Shaping a minibinder against a bacterial heme-binding protein

This site on a bacterial heme-binding protein posed a problem of mixed chemistry. Nonpolar side chains, which favor burial, lay beside polar and charged groups, which need water or a hydrogen-bonding partner. A binder had to cover the former without stranding the latter.

Target sequence: MVLTDELVDALCKAAKDKSEKVGVDISFAICDASGLPKAFRRYGEALVLSTTLVPGKAYTAAITQCKTKDVAAASSEGAPLMAIQTNDPRITLVAGGYPFFIKGKIVGGLGVGGGTEEQDCTIAEYVVSVFEEFTTK

Starting minibinder, 66 residues: SLSKADRMQQKHARMNKRLDAMQAEPKANAGGDPKAQKKLKKDIIDLIAKMVLSGFAIRAQAQKEQ

Here is the predicted structure of the unmutated complex.
Amino acid sequence: MVLTDELVDALCKAAKDKSEKVGVDISFAICDASGLPKAFRRYGEALVLSTTLVPGKAYTAAITQCKTKDVAAASSEGAPLMAIQTNDPRITLVAGGYPFFIKGKIVGGLGVGGGTEEQDCTIAEYVVSVFEEFTTK
Amino acid sequence: SLSKADRMQQKHARMNKRLDAMQAEPKANAGGDPKAQKKLKKDIIDLIAKMVLSGFAIRAQAQKEQ
Repeated sequence: MVLTDELVDALCKAAKDKSEKVGVDISFAICDASGLPKAFRRYGEALVLSTTLVPGKAYTAAITQCKTKDVAAASSEGAPLMAIQTNDPRITLVAGGYPFFIKGKIVGGLGVGGGTEEQDCTIAEYVVSVFEEFTTK
Repeated sequence: SLSKADRMQQKHARMNKRLDAMQAEPKANAGGDPKAQKKLKKDIIDLIAKMVLSGFAIRAQAQKEQ
């Protein structure tokens, strides 16, 4: 098992530190590969909607094994997955959710929300890079 | 030896690498040609859909193997 409490704490700190550099308060969540929650933090005065969306971003990324931005693109009107939320209402079609893997095997998902799409994704990508550094040492 | 769920996971990983490549260099893959850009976008969406369905299938298979 890879998502130790220590690693989860380090990823939360990475998200907070990056959000400070970007200049936006965020909500952040991590879940395991089964979509079970491991962490949630609302930092500062992060937008209220991010509190509800961010756990869903982490969940969606873990169970689809895809970035939520990508899932959303494939779920728009006329796209192959347009009804995906009907089957599982926890599926969140908002950018900022990212899966993370070890040697191609899903480990979990994380979600960032509260900024612009670009800010959320920039922070999330940084946190994924921190995860990758921990698991390649 | 690898389980069926593990083999499905390896295939998903190859699709993920292909998706990353398609998204990282859209100008190199499609240039400025509007027809090529539309085809690339459609191919990206189709690959994503395949990957999502693969993720669901992997989860179902892994549960059967427990």

The binder's third helix supplied most of the nonpolar contact, while its first helix reached target Q65, D70 and K105. Each mutant was made from, and compared with, the reference, meaning the best design up to that point. All structures and outcomes came from computational modelling of the interface, and none was measured.

1. The first mutant changed H to L at position 12, in the binder's first helix, where histidine lay against target Q65. The predicted loss was large. No reliable binding pose emerged, so there were no contacts to explain it.

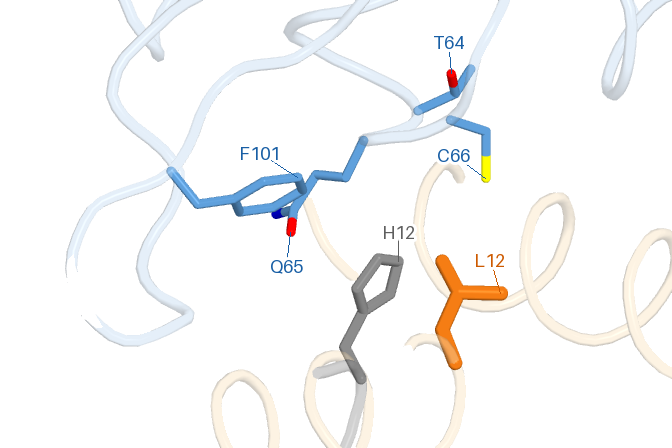
H to L at position 12, overlaid on the earlier design's pose, with the old side chain in gray, the new one in orange, and target T64, Q65, C66 and F101 in blue. Throughout, dashed lines are the polar contacts of just the one model drawn; the discussion ignores those that don't recur across predictions.

2. Farther along that helix, L to A at position 19 shortened a side chain that only grazed target D70. The modelled interface deteriorated sharply, and the binder could not be placed with confidence. With so little target contact, the leucine may have mattered by supporting the binder's own fold.

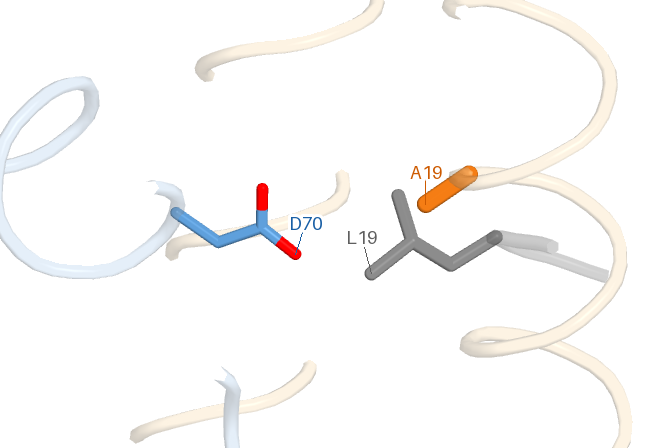
L to A at position 19, beside target D70.

3. H to A at position 12 removed the ring that rested on target Q65. The prediction was essentially unchanged. Alanine scarcely reached Q65, and binder Q9 lost its packing against target G104, suggesting that neither contact was essential.

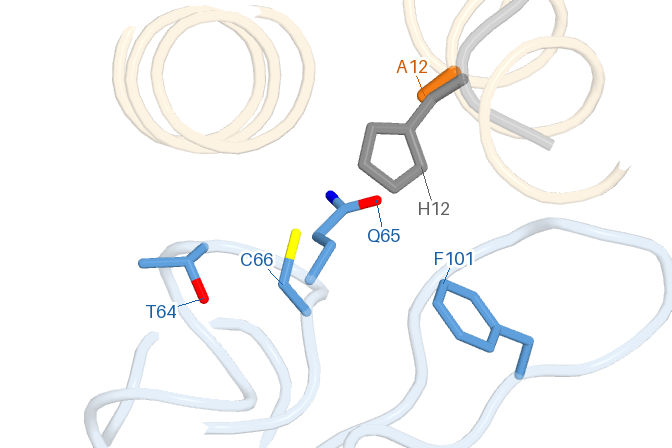
H to A at position 12, with target T64, Q65, C66 and F101.

4. In the third helix, I to P at position 45 replaced a residue that sat against target A74 and P80. This substitution was expected to hurt. Proline kept the A74 contact but lost P80 and, lacking a backbone amide hydrogen, may also have disturbed the helix.

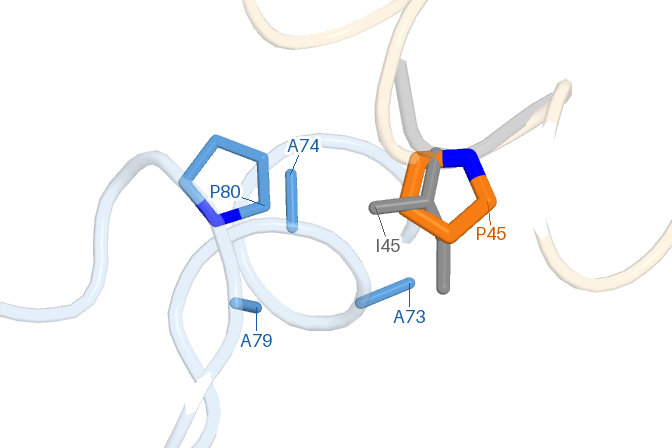
I to P at position 45, with target A73, A74, A79 and P80.

5. I to V at position 45 trimmed a carbon from the same isoleucine over target A74 and P80. The modelled interface held steady. Valine preserved both contacts, so a smaller branched side chain apparently sufficed.

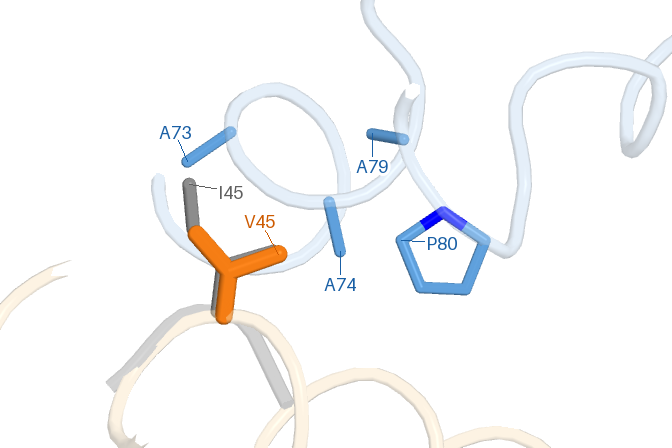
I to V at position 45, facing target A73, A74, A79 and P80.

6. G to Y at position 55 put an aromatic ring on the third helix, where glycine had lightly brushed target I63, T64 and Q65. A large predicted loss followed, with no dependable pose. The helix probably ran too close to the target here to accommodate tyrosine.

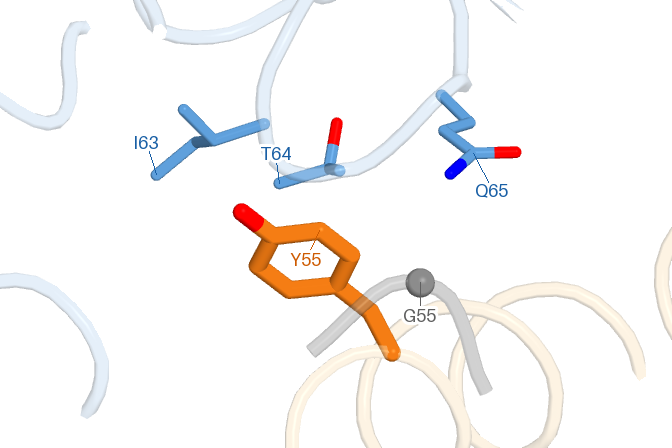
G to Y at position 55, with target I63, T64 and Q65.

7. I to V at position 48 shortened a third-helix side chain lying against target D70 and A74. Neither gain nor loss was predicted. Valine retained both partners, and binder I45 additionally reached target A73, so the missing carbon seemed dispensable.

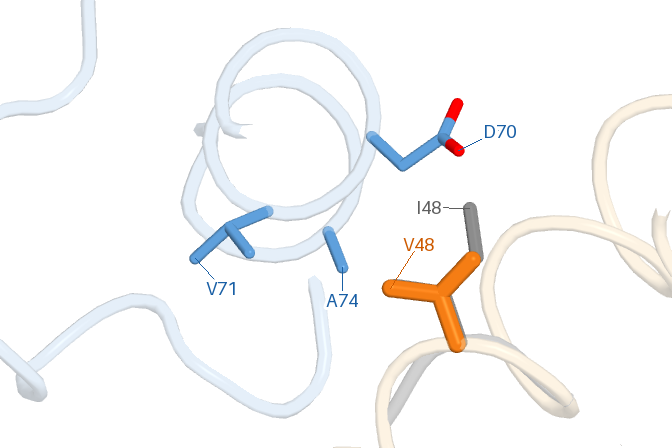
I to V at position 48, near target D70, V71 and A74.

8. I to F at position 45 enlarged the residue covering target A74 and P80. The mutant came out about level with the reference. Phenylalanine kept those contacts and added target A73 and A79, but the broader coverage brought no evident benefit.

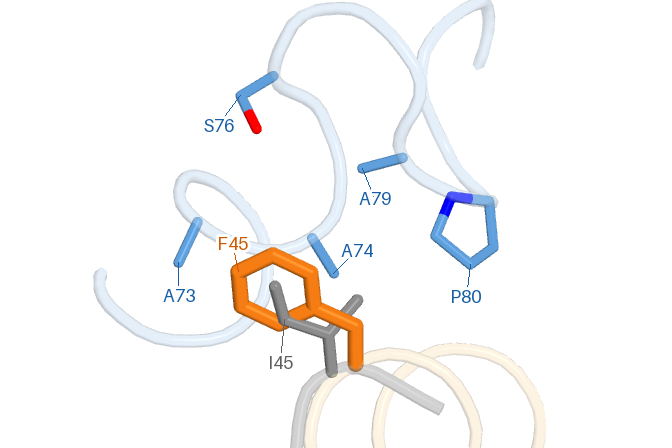
I to F at position 45, with target A73, A74, S76, A79 and P80.

9. L to N at position 19 exchanged the leucine skimming target D70 for a polar residue of similar size. This was expected to hurt badly, and no trustworthy pose was found. Together with the alanine result, it suggested that the binder needed nonpolar bulk here, perhaps to hold its helices together.

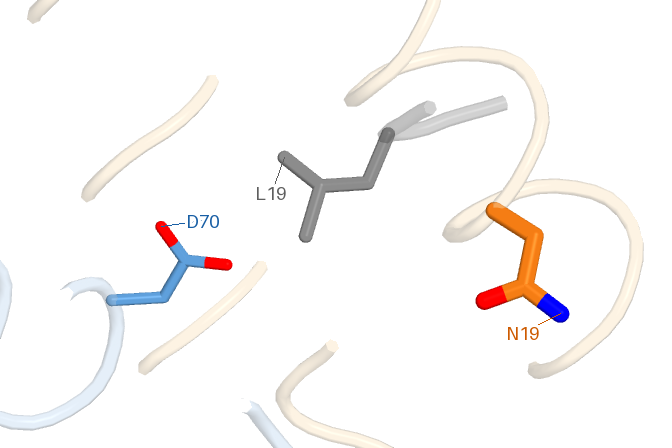
L to N at position 19, beside target D70.

10. G to A at position 55 added a methyl group where glycine made only glancing contact with target I63, T64 and Q65. The modelled interface improved greatly, and this mutant became the reference. Alanine nestled against T64 and Q65, probably filling a space too small for tyrosine. It may also have steadied the helix, as alanine generally does relative to glycine.

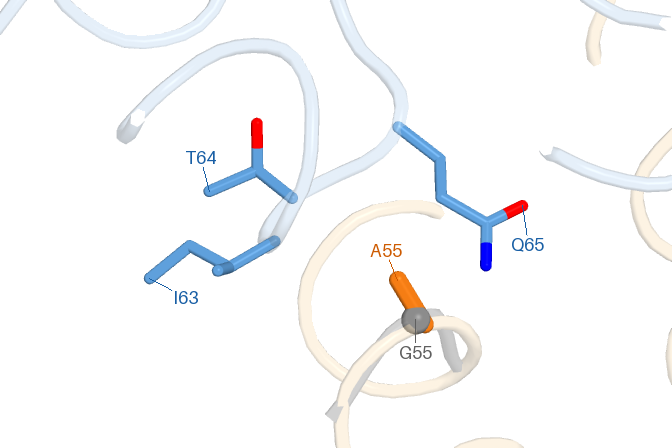
G to A at position 55, with target I63, T64 and Q65.

11. With A55 in place, H to F at position 12 swapped the ring against target Q65 for a larger, nonpolar one. The result was a predicted gain, and the reference now carried both substitutions. Phenylalanine kept Q65 and reached target F101, although binder Q9 no longer packed against target G104. The aromatic contact plausibly supplied the gain, but did not explain why leucine had fared so much worse than alanine.

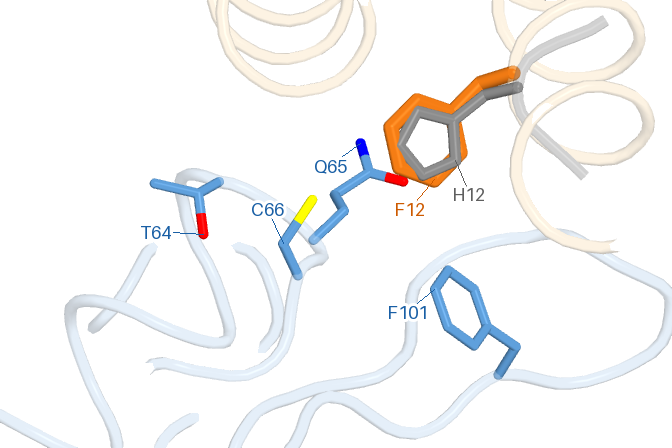
H to F at position 12, with target T64, Q65, C66 and F101.

12. D to E at position 6 lengthened the first-helix residue that formed a salt bridge with target K105. The prediction hardly moved. Glutamate found no stable partner on the target, and binder Q9 lost its packing against K105. The salt bridge therefore seemed to contribute little, as is common for charge pairs competing with water.

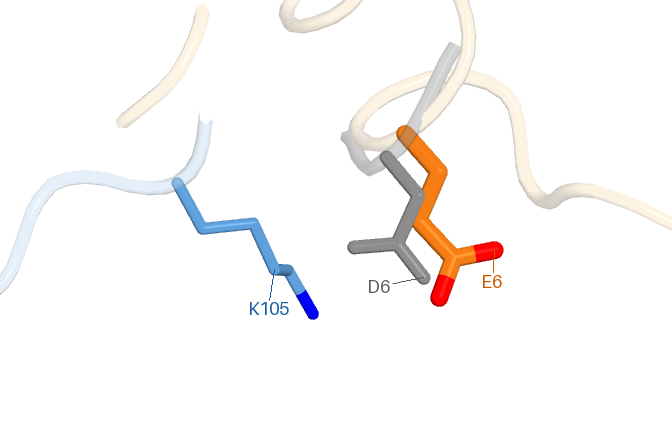
D to E at position 6, near target K105.

13. Q to H at position 23 replaced a first-helix glutamine that hydrogen-bonded to target D70. The predicted effect was neutral. Histidine also bonded to D70, so its ring apparently could stand in for the amide.

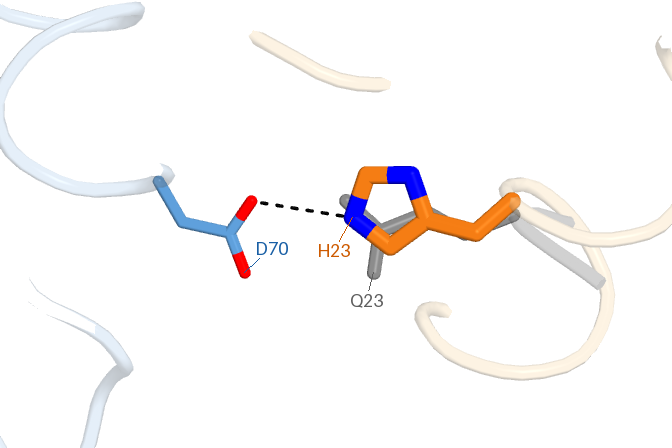
Q to H at position 23, beside target D70.

14. I to Y at position 48 introduced a hydroxyl-bearing ring where isoleucine met target D70 and A74. The modelled interface deteriorated severely. Tyrosine hydrogen-bonded to D70 and lay against D70 and A73, but the A74 contact vanished, as did the bond from binder Q23 to D70. Its bulk probably disrupted an arrangement that isoleucine and valine both allowed.

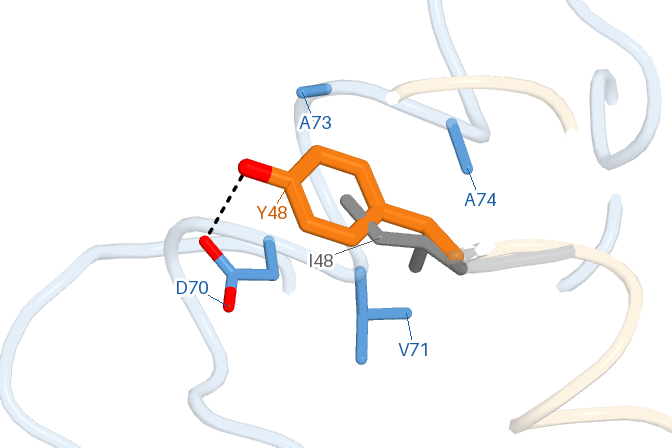
I to Y at position 48, with target D70, V71, A73 and A74.

15. F to Y at position 56 added a hydroxyl to the third-helix ring that pressed on target I63, T64 and I84. It was expected neither to help nor to hurt. Tyrosine retained only I63, and the contacts did not reveal why losing the others cost so little.

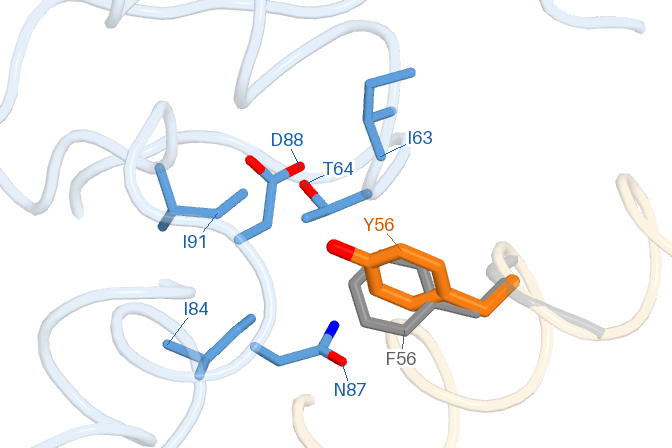
F to Y at position 56, among target I63, T64, I84, N87, D88 and I91.

16. D to M at position 46 replaced a third-helix aspartate at the fringe of target P80 with a flexible, nonpolar residue. The modelled interface was about as good as before. Methionine settled against P80, while the salt bridge between binder D6 and target K105 disappeared. Both changes may have been minor, or they may have cancelled.

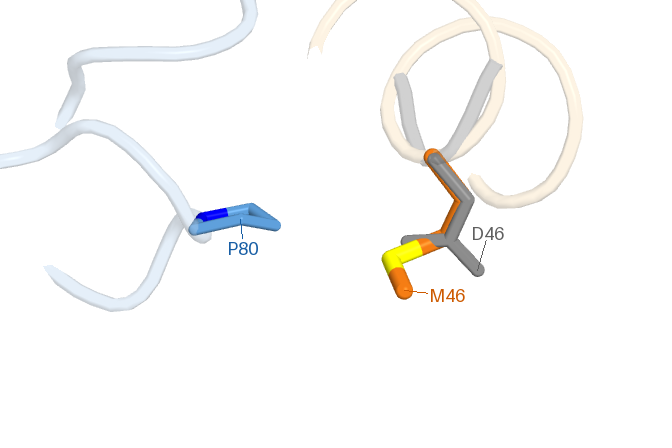
D to M at position 46, beside target P80.

The best design carried G to A at position 55 and H to F at position 12. Its interface was modelled with confidence and represented a large predicted gain over the start.

Final sequence: SLSKADRMQQKFARMNKRLDAMQAEPKANAGGDPKAQKKLKKDIIDLIAKMVLSAFAIRAQAQKEQ

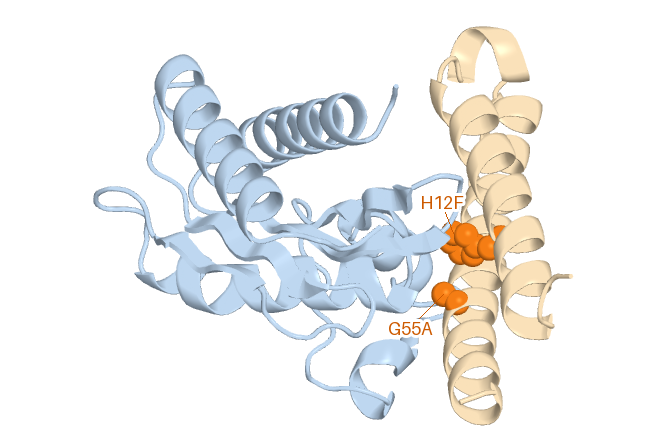
The final complex, with the target in pale blue, the binder in pale orange, and the substituted binder side chains F12 and A55 as orange spheres.

The predictions favored a binder whose third helix laid a largely nonpolar face on the target. Binder I45, I48, A49 and L53 covered target D70, A74, P80 and L81, while binder M51, V52, A55 and F56 covered target I63 through C66 and I84. Hydrogen bonds joined binder Q9 to target Q65 and G104, binder Q23 to target D70, and binder R59 to the backbone of target A33. Several of these positions were never varied, so their importance was inferred from contacts alone.

The clearest preferences were for a small alanine at binder position 55 and a phenylalanine at 12, within reach of target F101. The models also favored keeping leucine at 19 and a compact, branched side chain at 48. They accepted isoleucine, valine or phenylalanine at 45, hydrogen-bonding glutamine or histidine at 23, and phenylalanine or tyrosine at 56, and were indifferent to the substitutions tried at 6 and 46. They argued against tyrosine at 48 or 55, proline at 45, leucine at 12, and a small or polar residue at 19.